Biochemist: The target is a dinitrogenase iron-molybdenum cofactor biosynthesis domain-containing protein from Thermotogae.

Target sequence: MMKIAFGTKDGVHLNDEHFGHSELYVVYEYDGENFKKVEEIKNPYAETHMHAKVEEILEFLGHCKVWVGLSMGKGSMIKLDKLGYKPIIVESETVEDAMEELRFILAGEVEE

Starting minibinder sequence: QEAVSEDMSLEELKKRFIDILVEMYASEDPDSVTVTRNEFKVLRLLRKKMGGNLADLKEAFKEANKDEVDKRVAEKRAAKQ

Backbone model:
Amino acid sequence: MMKIAFGTKDGVHLNDEHFGHSELYVVYEYDGENFKKVEEIKNPYAETHMHAKVEEILEFLGHCKVWVGLSMGKGSMIKLDKLGYKPIIVESETVEDAMEELRFILAGEVEE
Amino acid sequence: QEAVSEDMSLEELKKRFIDILVEMYASEDPDSVTVTRNEFKVLRLLRKKMGGNLADLKEAFKEANKDEVDKRVAEKRAAKQ
């Protein structure tokens, strides 16, 4: 069972700016077949001028090993990978469509 | 226009990874330079083929390609001024 955090504008549409600028992070549990929504977390840094840094996001998403968005910084990507997190960039604009896209991405990594 | 695919050669993935590194090192804040979908595929596939983590690969490639990377970084920074 893995926990997947989606960076969203409103719980439905993925944030199209830097992942750390998301308004609301939505967390799903994925067992390899089904997604179950388990959490919504308002970004405590949403009011800042700058996007939240990886260290700041980890304060509230550290329990989610998979982070999914439309846009992330190159520095964030490298740092997350080193820390054992799985950052994923999708093409889908909604959480629902991104979950379907993730089935293929995550299945491909298992079969590697 | 070259889409990144599972059968892309390791040599081409390495070249594209060097391009990504140049963008990161040329930026005052590499986290403000976002990852495109194709760049994400390069990072994922290169990590898969070479093993280890991206941070170690970044350091190894920077050192192995130091002259090229430093030169291109300097050129990019000069063009931004």

Structural biologist: Every structure and outcome here is a computed prediction, plausible but unverified by measurement.

Biochemist: Is the first step, Leu21→Ile with Arg37→His in the binder, harmful or helpful?

Structural biologist: Helpful, by prediction, so this becomes the baseline. In helix 2, Arg37 forms salt bridges with target Glu91 and Glu101. His37 gives those up but lies against target Val90 as well as Ile89 and Glu91. Position 21 makes no steady target contact, though either edit could contribute.

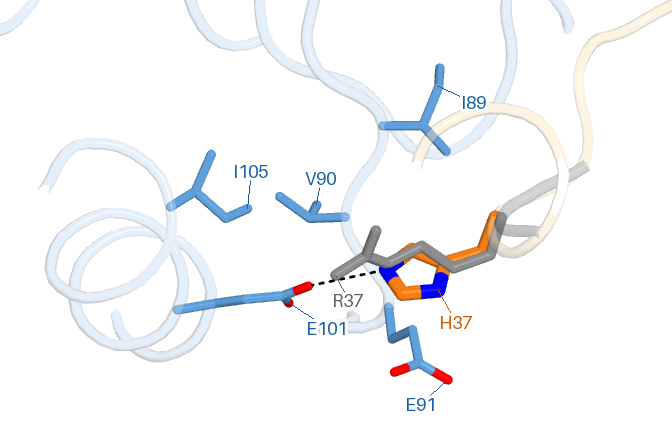
Arg37→His, with the old side chain gray, the new one orange, and target residues including Ile89, Val90 and Glu91 blue. These views use one predicted model apiece and draw its polar contacts as dashes; the discussion ignores those that don't recur across predictions.

Biochemist: Is the variant with Ile20→Val, Arg47→Gln and Leu54→Glu predicted to bind more strongly than that baseline?

Structural biologist: No, far more weakly, with no reliable placement on the target. Arg47 pairs with target Asp81, and Leu54 rests against target Ile78 and Asp81. Removing the positive partner while bringing an acid beside that aspartate probably hurts.

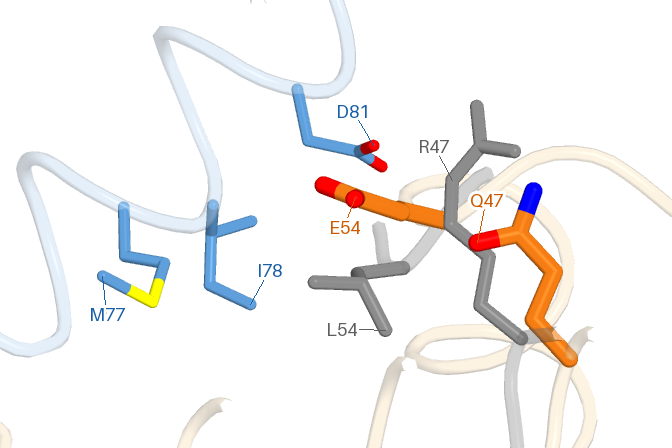
Leu54→Glu and Arg47→Gln overlaid on the earlier pose, near target Ile78 and Asp81.

Biochemist: Is Leu54→His with Ala55→Lys predicted to give the better binder?

Structural biologist: No, a far worse one, whose position is uncertain. In helix 3, histidine puts a polar ring where leucine covers target Ile78, and lysine adds a like charge near target Lys82, which Ala55 touches. Either could be costly.

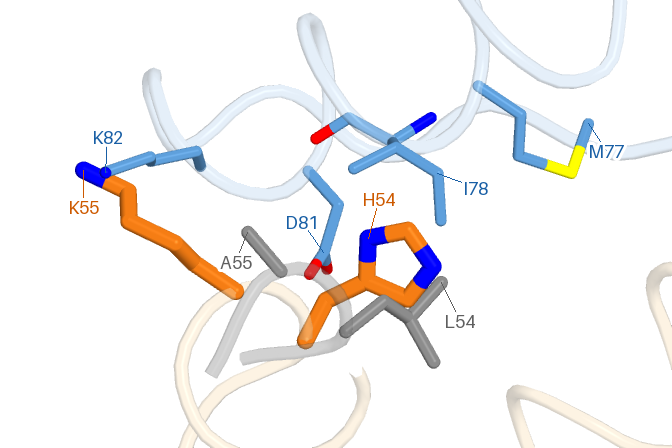
Leu54→His and Ala55→Lys overlaid on the earlier pose, near target Ile78, Asp81 and Lys82.

Biochemist: Are Glu23→Asn, Phe40→Gly and Arg44→Tyr harmful or helpful?

Structural biologist: Very harmful, in the prediction. Glycine abandons Phe40's hydrophobic patch of target Met77, Ile88 and Ile89, and may loosen helix 2. Asn23 loses the salt bridge to target Lys74, while Tyr44 trades one with target Glu109 for a hydrogen bond and packing.

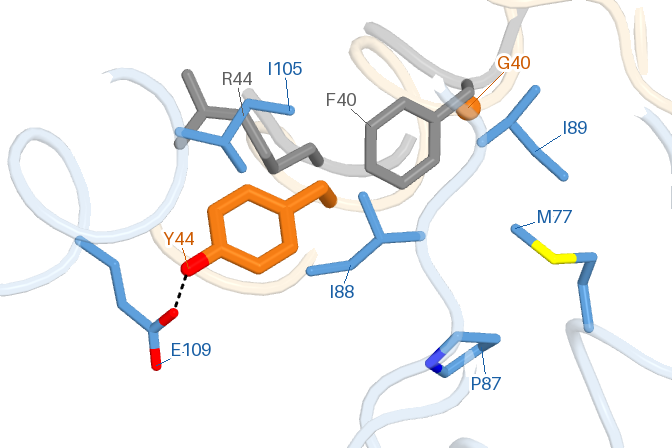
Phe40→Gly and Arg44→Tyr with target Met77, Ile88, Ile89 and Glu109.

Biochemist: Are Glu23→Asp, Thr34→Ser and Arg47→Lys expected to strengthen binding?

Structural biologist: Yes, predicted binding is stronger, and all three carry forward. In the binder's loop, Ser34 exchanges threonine's packing against target Met72 for a hydrogen bond to target Ser71. Lys47 preserves the charge pair with target Asp81, and Asp23 touches target Lys74 without the former salt bridge. No single edit can take the credit.

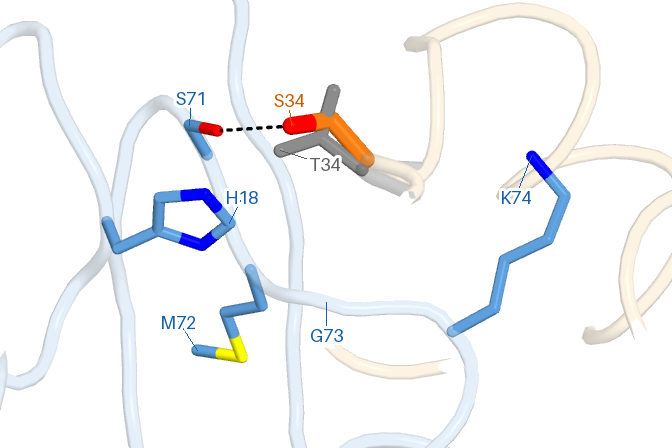
Thr34→Ser with target Ser71, Met72 and Lys74.

Biochemist: Is the Met24→Gln, Val33→Glu variant predicted to be the better binder?

Structural biologist: No, much worse, and it finds no convincing pose. Met24 and Val33 both lie against target Lys74, with Met24 also reaching target Ile78. Lysine has a long hydrocarbon stem, which polar replacements probably cover poorly.

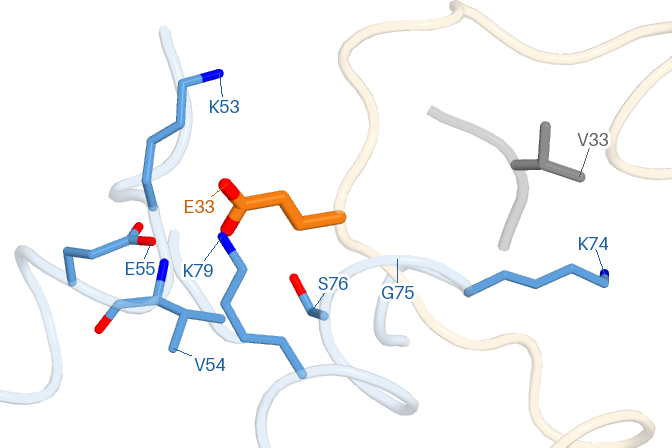
Val33→Glu overlaid on the earlier pose, near target Lys74, Gly75 and Ser76.

Biochemist: Do Asp31→Pro, Phe40→Trp and Leu54→Tyr harm or help?

Structural biologist: They are predicted to harm greatly, leaving no trustworthy complex. Proline cannot reproduce Asp31's side-chain hydrogen bonds to target His51 and Ser76, and the two bulkier aromatics may crowd the interface.

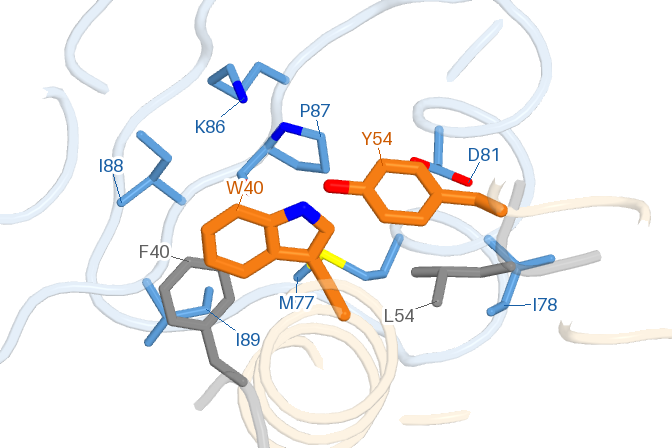
Phe40→Trp and Leu54→Tyr overlaid on the earlier pose, near target Met77, Ile78, Asp81 and Ile89.

Biochemist: Is the Ile20→Val, Leu54→Ile variant predicted to bind more strongly?

Structural biologist: No, it is modelled as weaker. The shorter Val20 only grazes target Lys74. Ile54 keeps leucine's contacts with target Ile78 and Asp81, so lost packing at 20 is the more visible explanation, although altered branching at 54 could matter.

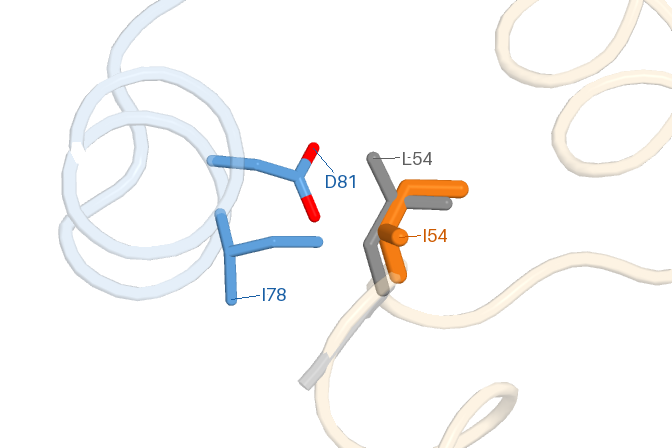
Leu54→Ile with target Ile78 and Asp81.

Biochemist: Do Asp23→Glu, Ser34→Asp and Leu54→Ala make a better predicted binder?

Structural biologist: No, a far worse one. Glu23 regains its salt bridge to target Lys74 and Asp34 keeps the hydrogen bond to target Ser71, but Ala54 cannot reach target Ile78. That lost hydrophobic contact is a likely contributor.

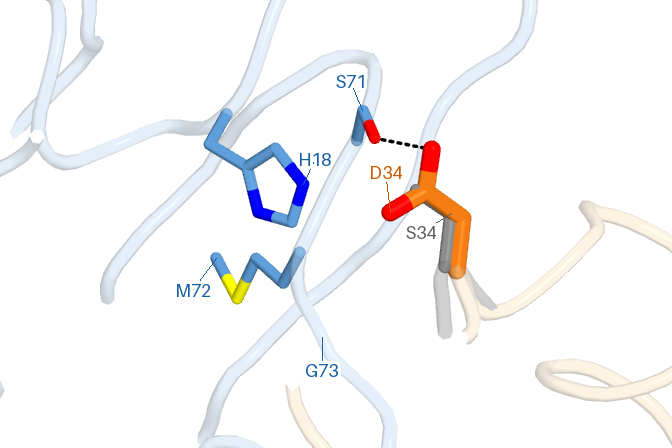
Ser34→Asp with target His18, Ser71 and Met72.

Biochemist: Is Pro30→Thr with Phe40→Tyr harmful or helpful?

Structural biologist: Neither, by prediction, so the baseline stays. Tyrosine's ring covers target Met77, Ile88 and Ile89 as phenylalanine's does. Thr30 retains the backbone hydrogen bond to target Gly75 and adds one to target Lys74, without evident benefit.

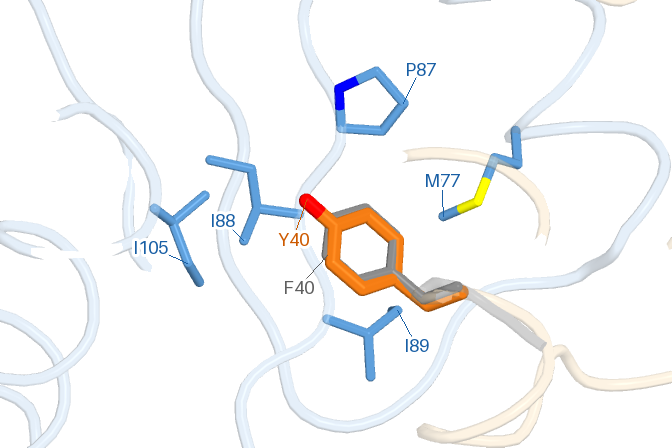
Phe40→Tyr with target Met77, Ile88 and Ile89.

Biochemist: Is Ile20→Gln with Val35→Leu expected to tighten binding?

Structural biologist: No, computed binding weakens. Gln20 loses steady contact with target Lys74, and binder Met24 leaves target Ile78. Leu35 keeps valine's partners, but neighbouring Ser34 loses its backbone hydrogen bond to target Lys74, perhaps because the loop shifts.

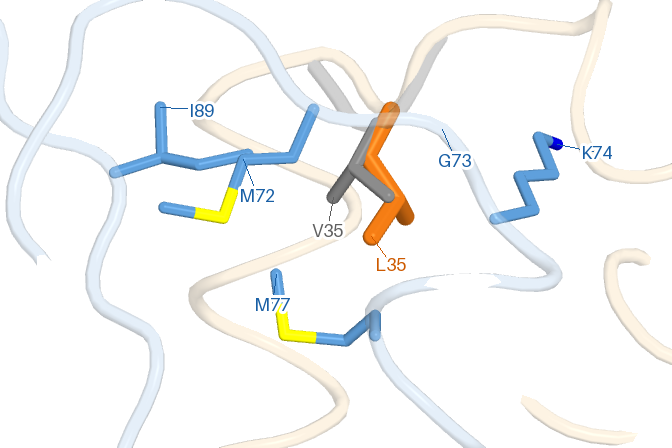
Val35→Leu with target Met72, Lys74, Met77 and Ile89.

Biochemist: Is the variant with Glu39→Ile, Lys47→Phe and Leu54→Gln predicted to be better?

Structural biologist: No, far worse, with no dependable pose. The edits remove the charges that pair with target Lys74 and Asp81, and replace the leucine against target Ile78 with a polar amide. All three may contribute.

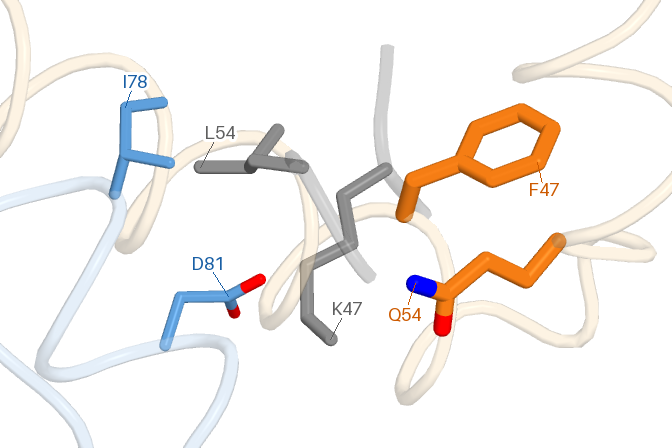
Leu54→Gln and Lys47→Phe overlaid on the earlier pose, near target Ile78 and Asp81.

Biochemist: Is Ser34→Gln with Ala55→Lys harmful or helpful?

Structural biologist: Harmful, the prediction suggests. Gln34 loses serine's hydrogen bond to target Ser71. Lys55 contacts target Ile78 instead of target Lys82, possibly because the two positive charges repel.

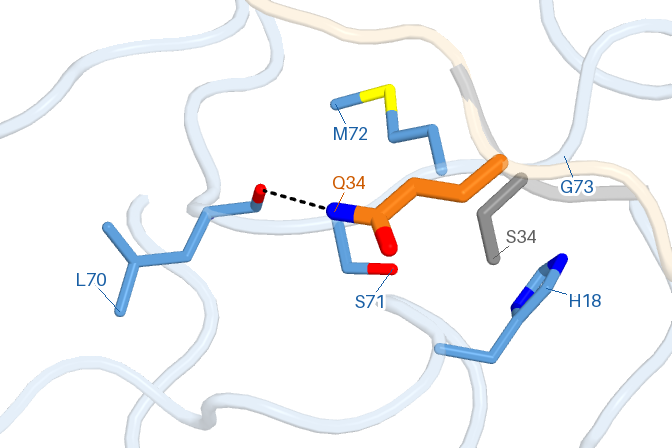
Ser34→Gln with target His18, Ser71 and Met72.

Biochemist: Is the Met8→Thr, Ile20→Phe variant predicted to bind more strongly?

Structural biologist: Yes, it is modelled as stronger, and both edits join the baseline. From helix 1, Phe20 spans target Lys74 and Ile78, where isoleucine reaches only the lysine. Binder Pro30 and Asp31 also gain hydrogen bonds to the target's backbone. Position 8 makes no steady target contact, so broader hydrophobic cover is a plausible reason, though the edits are not separated.

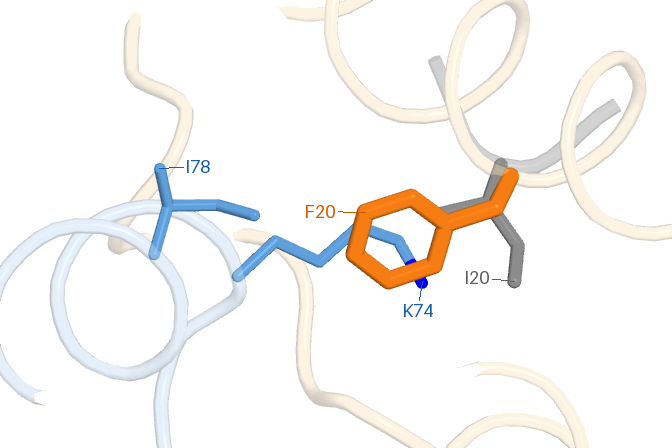
Ile20→Phe with target Lys74 and Ile78.

Biochemist: Is Val33→Tyr with Val35→Trp predicted to give the better binder?

Structural biologist: No, a much worse one. Both keep their contacts, and Trp35 adds target Ile89, but binder Pro30 and Ser34 lose hydrogen bonds to target Gly75, His18 and Lys74. The large rings may disturb how the loop sits.

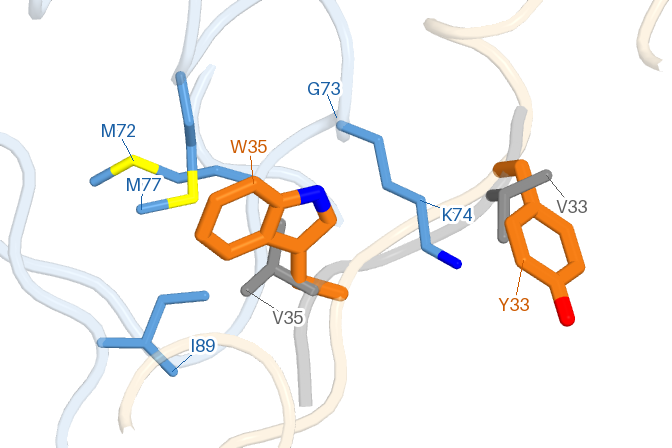
Val35→Trp and Val33→Tyr with target Met72, Lys74, Met77 and Ile89.

Biochemist: Is the step with Phe40→Val, Asn53→His and Leu54→Met harmful or helpful?

Structural biologist: Very harmful, as computed. Val40 loses target Met77 and Ile88, Met54 loses target Ile78, and binder His37 comes off target Ile89 and Val90. A new hydrogen bond from His53 to the backbone of target Asp81 apparently cannot repay so much packing.

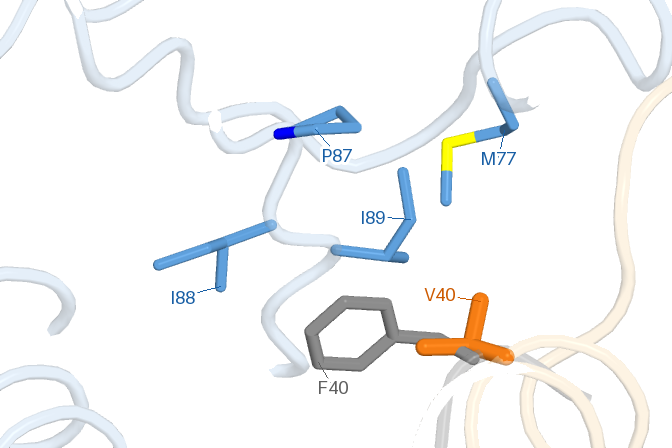
Phe40→Val with target Met77, Ile88 and Ile89.

Biochemist: Is the Val35→Ile, Lys47→Met variant expected to bind more strongly?

Structural biologist: No, predicted binding is far weaker. Uncharged Met47 loses the salt bridge and scarcely reaches target Asp81. Ile35 touches target Ile89 instead of Lys74, and the surrounding loop sheds hydrogen bonds. Either edit could be responsible.

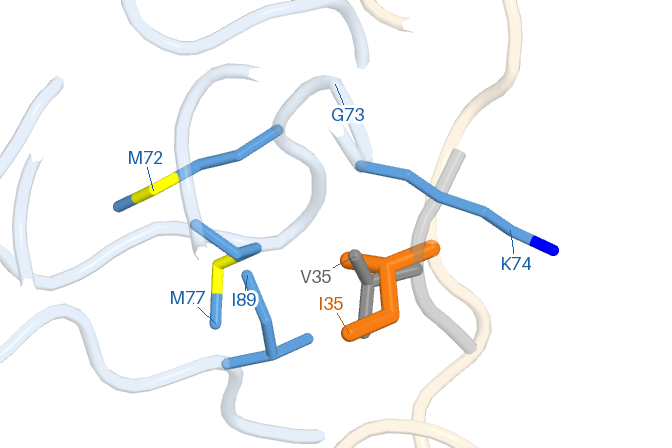
Val35→Ile with target Lys74, Met77 and Ile89.

Biochemist: Does Asp23→Glu with Glu39→His make the better predicted binder?

Structural biologist: No, a far worse one. His39 offers target Lys74 a hydrogen bond in place of a salt bridge, and binder Phe20 loses target Ile78. Glu23 does pair with that lysine, but seemingly cannot compensate.

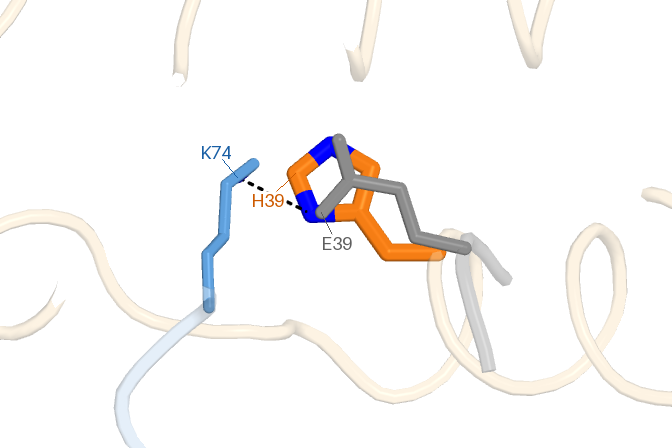
Glu39→His with target Lys74.

Biochemist: Is Val33→Ile with Phe40→Tyr harmful or helpful?

Structural biologist: Neither, in the prediction, and the baseline stands. Ile33 holds target Lys74 as valine does, while Tyr40 keeps target Ile88 and Ile89 but loses Met77. Some loop hydrogen bonds also go, and the contacts don't explain why that costs so little.

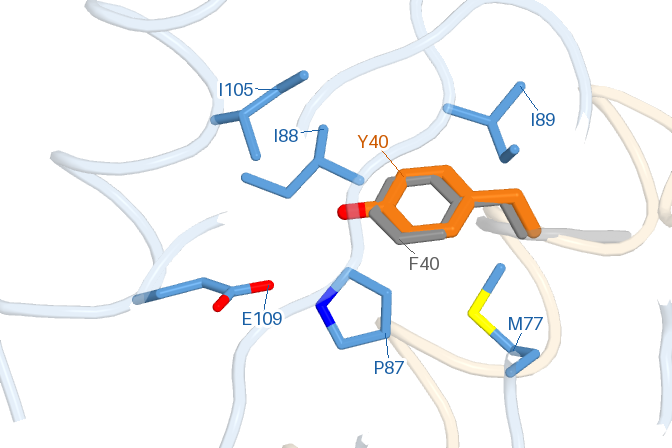
Phe40→Tyr beside target Met77, Ile88 and Ile89.

Biochemist: Which design is best overall?

Structural biologist: The one carrying Met8→Thr, Ile20→Phe, Leu21→Ile, Glu23→Asp, Thr34→Ser, Arg37→His and Arg47→Lys. It is predicted to be far better than the start, with a confidently modelled interface.

Its sequence: QEAVSEDTSLEELKKRFIDFIVDMYASEDPDSVSVTHNEFKVLRLLKKKMGGNLADLKEAFKEANKDEVDKRVAEKRAAKQ

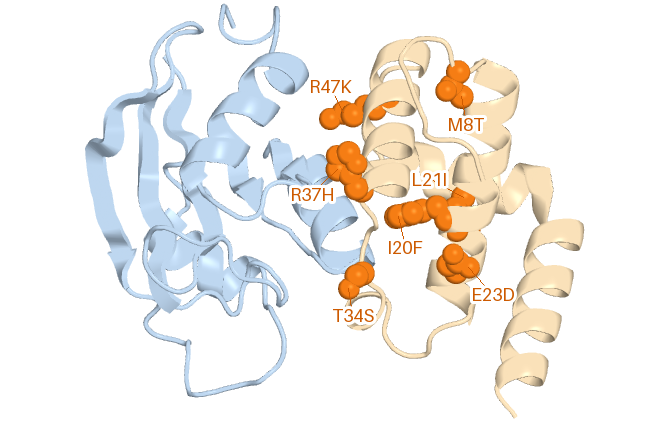
The final complex, with the target pale blue, the binder pale orange, and side chains that differ from the start as orange spheres.

Biochemist: What does this target want from a binder?

Structural biologist: Because the edits come in groups, the lessons for single positions are inferences. The predictions favor hydrophobic cover for target Ile78, from binder Phe20, Met24 and Leu54, with the first two also flanking target Lys74. They favor phenylalanine or tyrosine at binder position 40, over target Ile88 and Ile89, with binder His37 alongside. Complementary charges complete that packing: Glu39 for target Lys74, and lysine or arginine at 47 for target Asp81.

The binder's loop hydrogen-bonds along the target from Met72 to Ser76, and fares best with compact residues: Asp31, valine or isoleucine at 33, Ser34 and Val35. The predictions argue against enlarging Val35, shrinking the side chain at 20 or 40, removing the charge at 39 or 47, and putting lysine at 55. Leu54 looks particularly worth keeping, since every variant that replaces it fares worse.